# Tuning a minibinder against a TFAR19-like protein

The surface this binder covers is mostly helical, with a patch of hydrophobic side chains bordered by glutamates, lysines and an arginine. It belongs to an Encephalitozoon cuniculi protein annotated as similar to the cell apoptosis-related gene TFAR19. All structures and binding changes here are computer predictions, not lab measurements.

Target: MDQSDELIRRILDERSLEALCTLKHINKEKGEGLQNMLVQHFYATRRPIVYDEYIEIAKKMEEKSSSPVVNFKRRGSFFDLDDI

Starting minibinder: HLSRLERRMARRQRRFKRLMLLMKEAILEYFRREGIEDPEEFTREDFERVFAEVVRRHGGEFDPEDLRRLGEELIIYLANPENLRSFLNLDLN

Here is the predicted structure of the unmutated complex.
């Protein structure tokens, strides 16, 4: 058994663990990537991770790995001319 | 034989799978309806409109707070266009 798999069960609250396992089920590579980020976050903070924090970290993972599509599509609506 | 945690996770995975199926069908219909041909044109606002339709039609199948969390997890995932294409089976490999 992977040592990080045992560690992650100790770091996450129940809802976050359920969500991570669901993500691993639908996309193993993304789930394992998020798990690594969660472990690194734990080592930096030394505190267990609650669901709201899990969600924020998951958002960061997907923003880091993709162009900010929402920002690209939305950037033009108000300041498109500009950049004033 | 499964542990309590494993049974709870399996039930959650079935609920998430059900939501994914409903959302996939609704997103594809939305694409057809709105003339969206490129998944990168699908915005967060588009997702929220589609999610609201699914909640209106099928929300009774879910606990409301569970539905909110599953929906939030799904929007985070599908905001990445590669994930969205795979989710809709638009990437054939």
């Amino acid at each position: 058994m992977d040592q990080s798999d045992e560690l992650i069960r100790r770091i996450l609250d129940e809802r976050s663990l359920e969500a991570l396992c669901t993500l691993k089920h639908i996309n193993k590579e993304k789930g394992e990537g998020l798990q690594n980020m969660l472990v690194q976050h734990f080592y930096a903070t030394r505190r267990p991770i609650v669901y709201d924090e899990y969600i924020e970290i998951a958002k960061k993972m997907e923003e880091k790995s993709s162009s900010p599509v929402v920002n690209f599509k939305r950037r033009g609506s108000f300041f498109d001319l500009d950049d004033i | 034989h499964l542990s309590r945690l494993e049974r709870r996770m399996a039930r959650r995975q079935r609920r998430f799978k059900r939501l994914m199926l409903l959302m996939k069908e609704a997103i594809l219909e939305y694409f057809r309806r709105e003339g969206i041909e490129d998944p990168e044109e699908f915005t967060r606002e588009d997702f929220e409109r589609v999610f609201a339709e699914v909640v209106r039609r099928h929300g009774g199948e879910f606990d409301p707070e569970d539905l909110r969390r599953l929906g939030e997890e799904l929007i985070i995932y599908l905001a990445n266009p590669e994930n969205l294409r795979s989710f809709l089976n638009l990437d054939l490999n």

At the outset, the binder's first helix sets R8 and R12 against target E14 and E18, and F16 and M20 against target I26. Its third helix brings R69 and E73 to target Y51, I76 to target I55, and Y77 to target L23. Just beyond, binder N80 and N83 hydrogen-bond to target E62.

Each step makes one or more swaps in the working design, the best binder so far, and is compared with it.

## Step 1: E45D/I76L

The interface after E45D/I76L is predicted to be less stable. In the third helix, I76 rests against target I55, A58, K59 and E62, while leucine keeps only K59, and the pose shifts. Position 45 has no steady contact either way. Leucine branches farther from the backbone and may fit this patch poorly, though the swaps are not tested apart. Neither is kept.

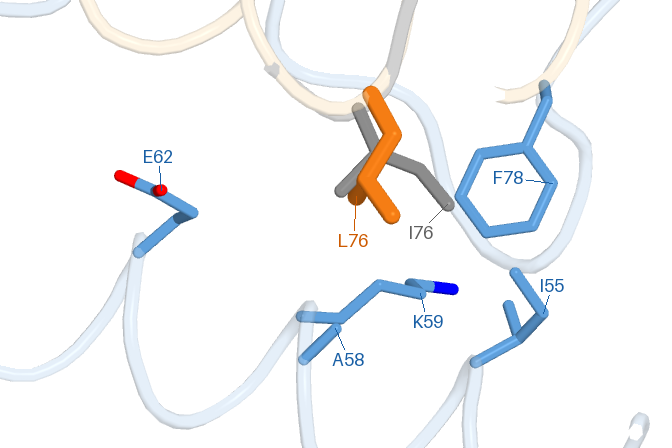
I76L near target I55, A58, K59 and E62, with the old side chain gray, the new one orange and target residues blue. These views use one predicted model apiece and draw its polar contacts as dashes; the text counts only contacts that most of the models share.

## Step 2: R12Y/A79S

Predicted binding under R12Y/A79S is preserved. Tyrosine still lies against target E18 but gives up the arginine's salt bridge to it and hydrogen bond to target T22. In the shifted pose, S79 reaches target F72 and binder K17 bonds to target H25, which may offset the losses. The working design is unchanged.

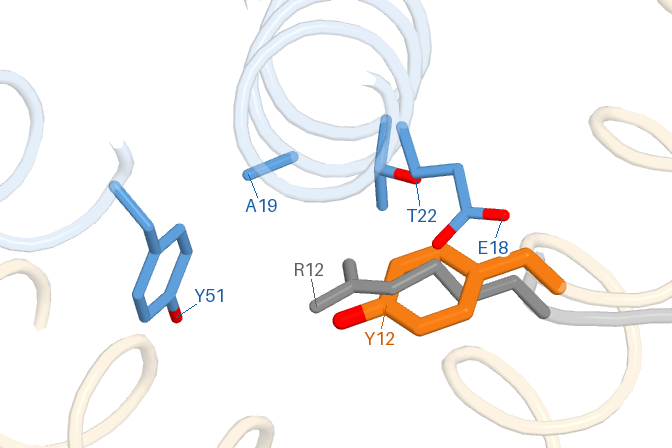
R12Y beside target E18, A19, T22 and Y51.

## Step 3: R8H/Q13S/E40D

If the binder is edited by R8H/Q13S/E40D, it is expected to bind less strongly. R8 forms salt bridges with target E14 and E18, whereas histidine, shorter and mostly neutral, offers only hydrogen bonds. Position 13 merely grazes the target and loop position 40 has no steady contact, so the lost charge pairing is the likeliest cause. The swaps are dropped.

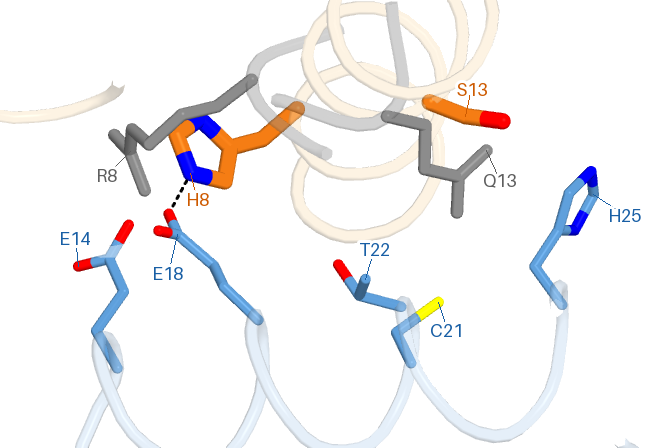
R8H and Q13S with target E14, E18, C21, T22 and H25.

## Step 4: F16S/R44E

The modelled interface after F16S/R44E is more stable. Serine gives up the phenylalanine's packing against target T22 and I26, while E44 in the second helix gains a contact with target F72. The pose shifts, and binder N80 loses its bond to target S65. These contacts do not readily explain the gain, though removing a bulky ring may let the helices settle differently. Both swaps enter the working design.

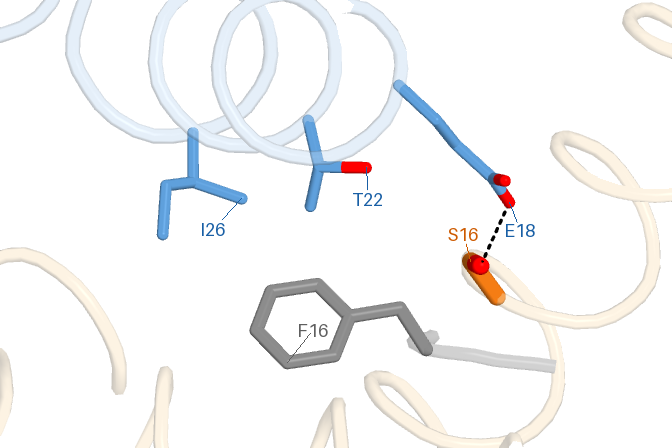
F16S near target E18, T22 and I26.

## Step 5: E65R/E72D

Binding under E65R/E72D is predicted to be impaired. Both positions lie in the third helix, where 65 has no steady contact and the shorter D72 loses a faint touch on target I55. So small a contact change explains little, although aspartate is also a poorer helix former than glutamate. The pair is discarded.

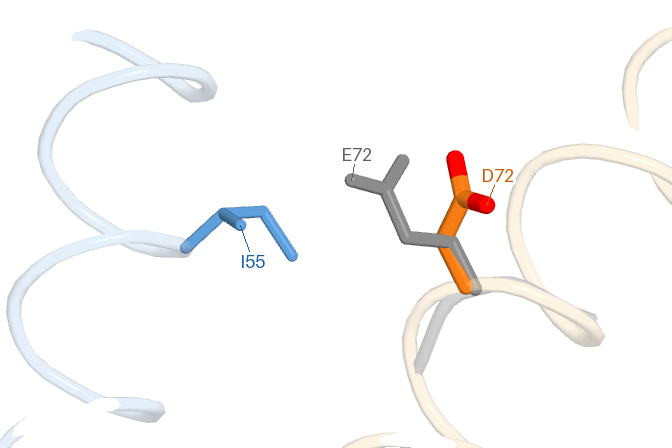
E72D beside target I55.

## Step 6: K17E

With K17E, the binder is expected to hold the target less strongly. This first-helix residue keeps its contact with target H25 and even adds a hydrogen bond. However, the pose shifts, and binder R69 and E73 lose their packing and hydrogen bond, respectively, with target Y51. A local gain seems to be outweighed by losses elsewhere, and K17 stays.

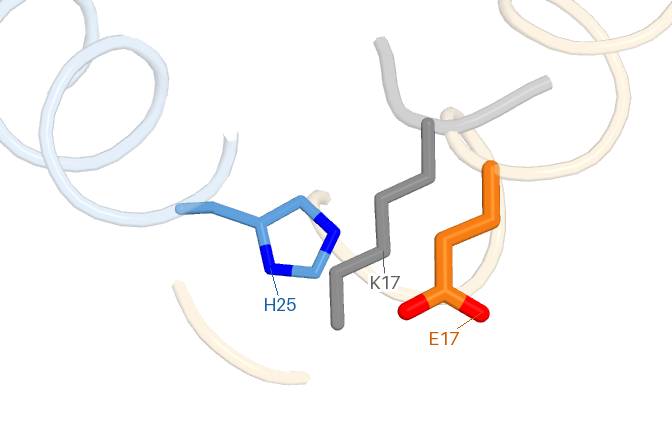
K17E next to target H25.

## Step 7: R8M/R69S/L90W

The interface after R8M/R69S/L90W is predicted to be far less stable. Methionine touches target E14 but cannot form the arginine's salt bridge. Serine scarcely reaches target R15 and Y51, against which R69 lies despite the nearby positive charge. In the tail, tryptophan only brushes target I26, where leucine sits snugly. With three contacts weakened together, no single swap can be blamed, and none is kept.

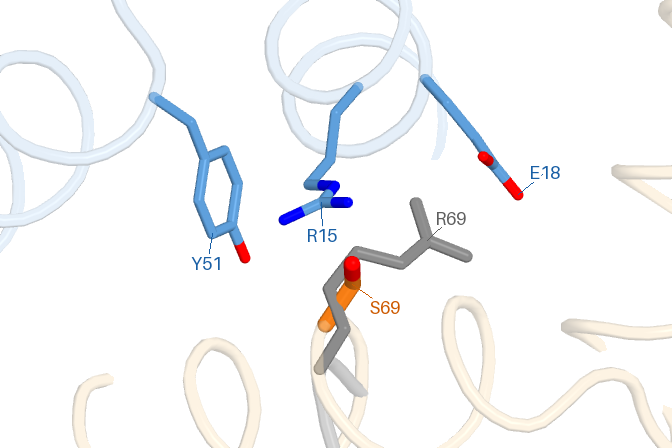
R69S with target R15, E18 and Y51.

## Step 8: E73D

Computed binding under E73D is impaired. Aspartate keeps the contact with target A19 and forms a salt bridge with target R15, but the hydrogen bond to target Y51 goes. As the pose shifts, binder R69 also leaves Y51. The charge is unchanged, so glutamate's extra reach appears to matter, and E73 is retained.

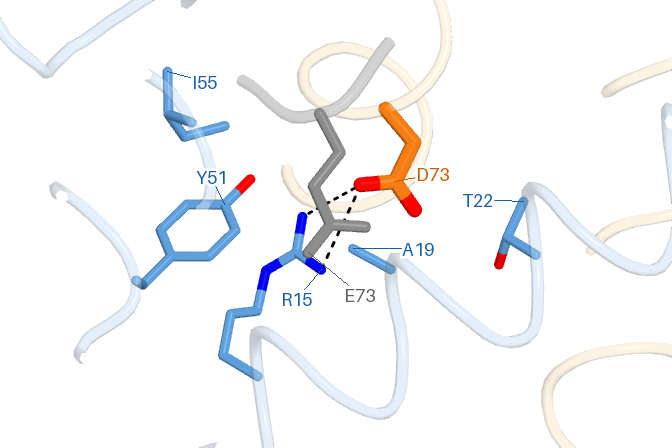
E73D among target R15, A19, T22, Y51 and I55.

## Step 9: E44T/E73K/P81V

If the binder carries E44T/E73K/P81V, it is predicted to bind far less strongly. The complex cannot be placed reliably, so the new contacts are unknown. Lysine at 73 would replace the hydrogen-bond acceptor facing target Y51 and bring positive charge near target R15. That is a plausible cause, but the changes in the second and fourth helices may contribute. All are dropped.

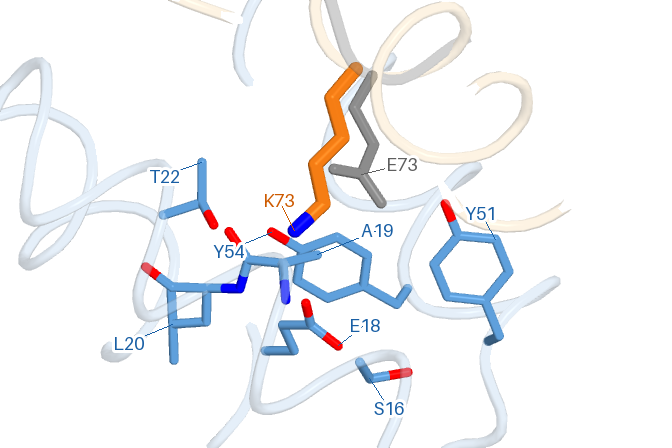
E73K laid onto the earlier design's pose, near target E18, A19, T22 and Y51.

## Step 10: E44N

The predicted interface after E44N is about as stable as before. Asparagine loses the contact with target F72 at no apparent cost. This suggests that the gain in step 4 comes from F16S or from removing R44, more than from glutamate itself. The working design keeps E44.

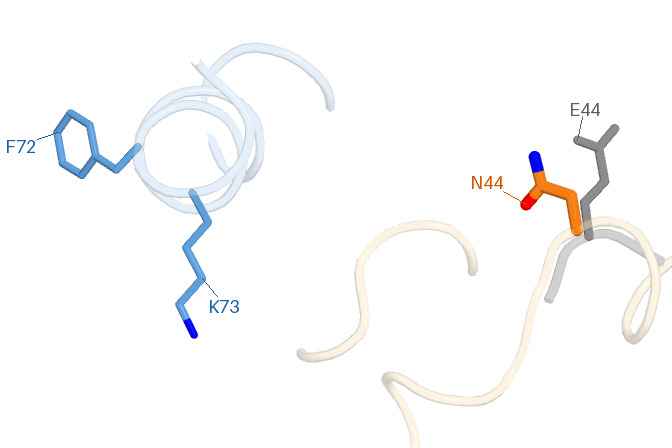
E44N near target F72 and K73.

## Step 11: Y77F/A79P/N80S

Modelled binding under Y77F/A79P/N80S is severely impaired. Y77 lies against target L23, I26 and N27 and hydrogen-bonds to N27. Phenylalanine, lacking the hydroxyl, keeps only L23 of these and touches target E62 instead. Serine loses the bond from N80 to E62, and proline loses the contact with target F72 and may distort the end of the third helix. The shifted pose also loosens the hold on target Y51. None is carried forward.

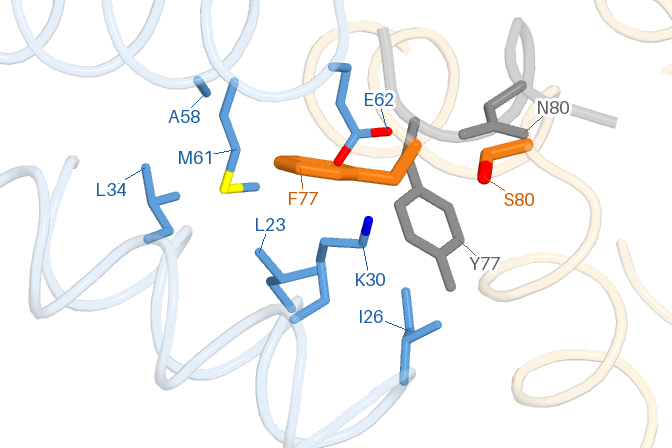
Y77F and N80S with target L23, I26, K30 and E62.

## Step 12: L67I/N80M

Given L67I/N80M, the binder is expected to bind much less strongly. Methionine still touches target S66 but cannot replace the amide's hydrogen bond to target E62. Position 67 has no steady contact, yet the nearby R69 and E73 lose their interactions with target Y51. Either the missing loop bond or altered packing within the binder could be responsible. Both swaps are discarded.

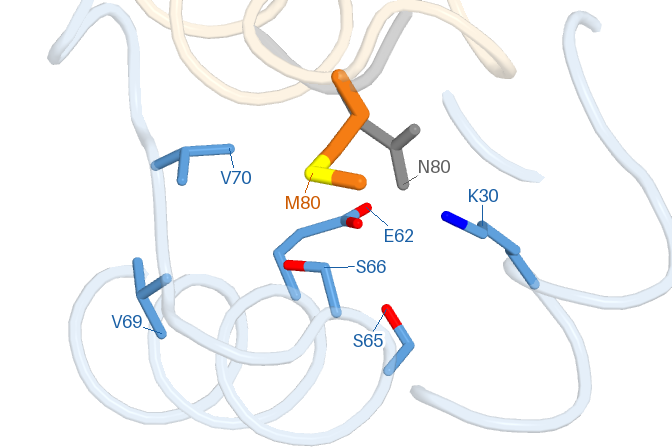
N80M near target K30, E62, S65 and S66.

## Step 13: Q13L/E73T

The computed interface after Q13L/E73T is far less stable. Leucine gains packing against target T22 and H25. Threonine moves to target T22 and L23, abandoning A19 and the hydrogen bond to Y51, and binder R69 slides from target R15 to E18. As in step 8, a shorter residue at 73 seems unable to hold the helix in place. The working design stands.

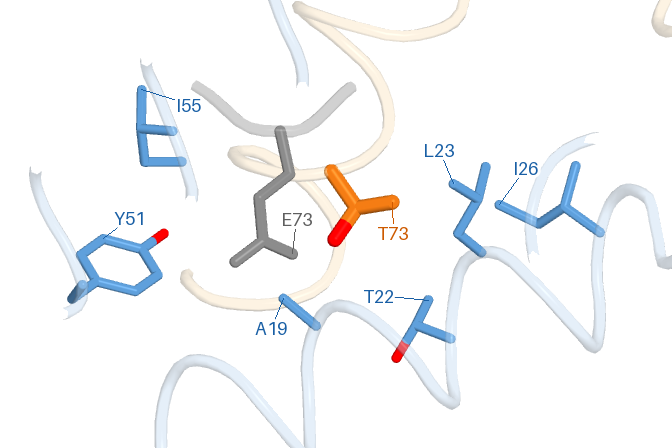
E73T among target A19, T22, L23 and Y51.

## Step 14: N80R/L90F

Binding under N80R/L90F is predicted to be impaired. Arginine might seem a natural partner for target E62, but it bonds to that residue's backbone, forms no salt bridge and loses target S66. Phenylalanine at 90 keeps the contact with target I26. The loop may be better suited to a compact amide, though the swaps are not separated. Neither is kept.

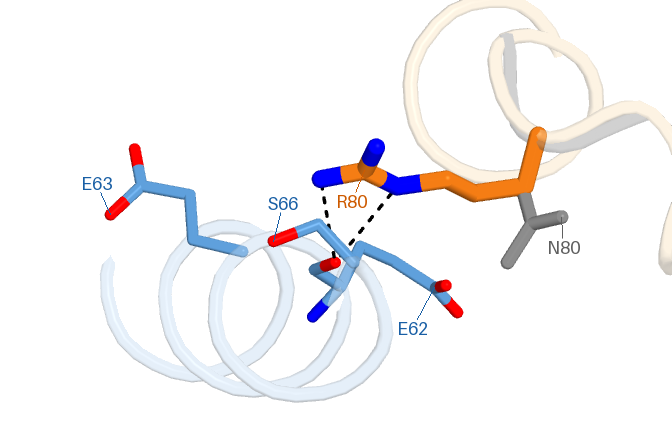
N80R near target E62, E63 and S66, with the old binder laid onto the new pose.

## Step 15: E72L

If the binder is edited by E72L, it is expected to bind more strongly. Glutamate only skims target I55, whereas leucine settles against it, and binder R69 gains a backbone hydrogen bond with target Y51. Replacing a charge beside a hydrophobic residue with a nonpolar, helix-friendly side chain probably explains the gain. L72 joins the working design.

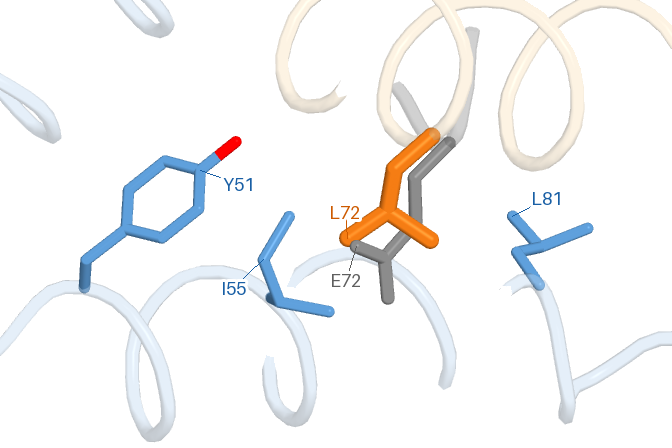
E72L with target Y51, I55 and L81.

## Step 16: R12S/E40Y/I76V

The interface after R12S/E40Y/I76V is predicted to be more stable. Serine trades the salt bridge with target E18 for a hydrogen bond, and tyrosine lightly touches target N71. Valine keeps target A58 and K59 but releases I55, which binder L72 now covers. These contacts give no clear reason for the gain. All three swaps are carried forward.

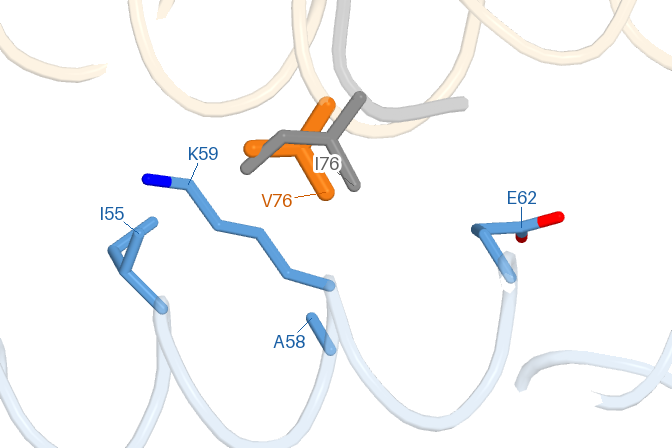
I76V beside target I55, A58, K59 and E62.

## Step 17: L5R/V76I

Predicted binding under L5R/V76I is preserved. Isoleucine regains target I55, while binder N83 loses its packing against target K30. Position 5, early in the first helix, has no steady contact either way. Valine and isoleucine thus look interchangeable here, hinting that the previous gain owes more to R12S or E40Y. The working design keeps L5 and V76.

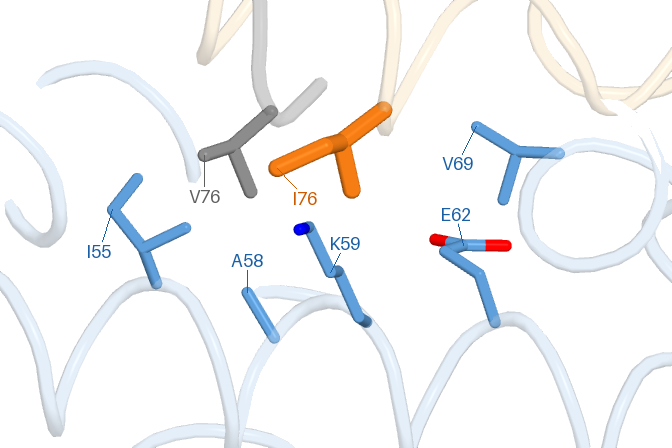
V76I with target I55, A58, K59, E62 and V69.

## The final design

The best design is the one from step 16, carrying R12S/F16S/E40Y/R44E/E72L/I76V. Its interface is modelled with confidence, and it is predicted to bind far better than the starting binder.

Final minibinder: HLSRLERRMARSQRRSKRLMLLMKEAILEYFRREGIEDPYEFTEEDFERVFAEVVRRHGGEFDPEDLRRLGLELIVYLANPENLRSFLNLDLN

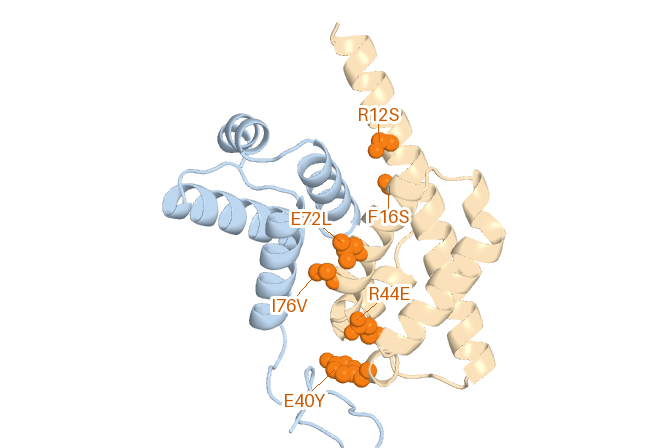
The final complex, with the target pale blue, the binder pale orange and side chains that differ from the start as orange spheres.

## What this target wants

The predictions favor a third helix seated firmly on target Y51 and the neighboring hydrophobic patch. Glutamate at binder 73 has the reach to hydrogen-bond to Y51, with R69 lying alongside. Leucine at 72 covers target I55, and a beta-branched valine or isoleucine suits 76, against target A58 and K59. The clearest evidence is at 72 and 73, where swaps are tested alone.

Around this core, the favored designs keep Y77 for packing and its bond to target N27, N80 and N83 for bonds to target E62, and M20 and L90 against target I26. On the first helix they pair R8 with target E14 and retain K17, while small serines serve at 12 and 16.

The predictions argue against shortening E73 or reversing its charge, and against replacing R8 or N80, though most of that evidence comes from combined swaps. They also warn against trading the hold on target Y51 for a new salt bridge or hydrogen bond elsewhere.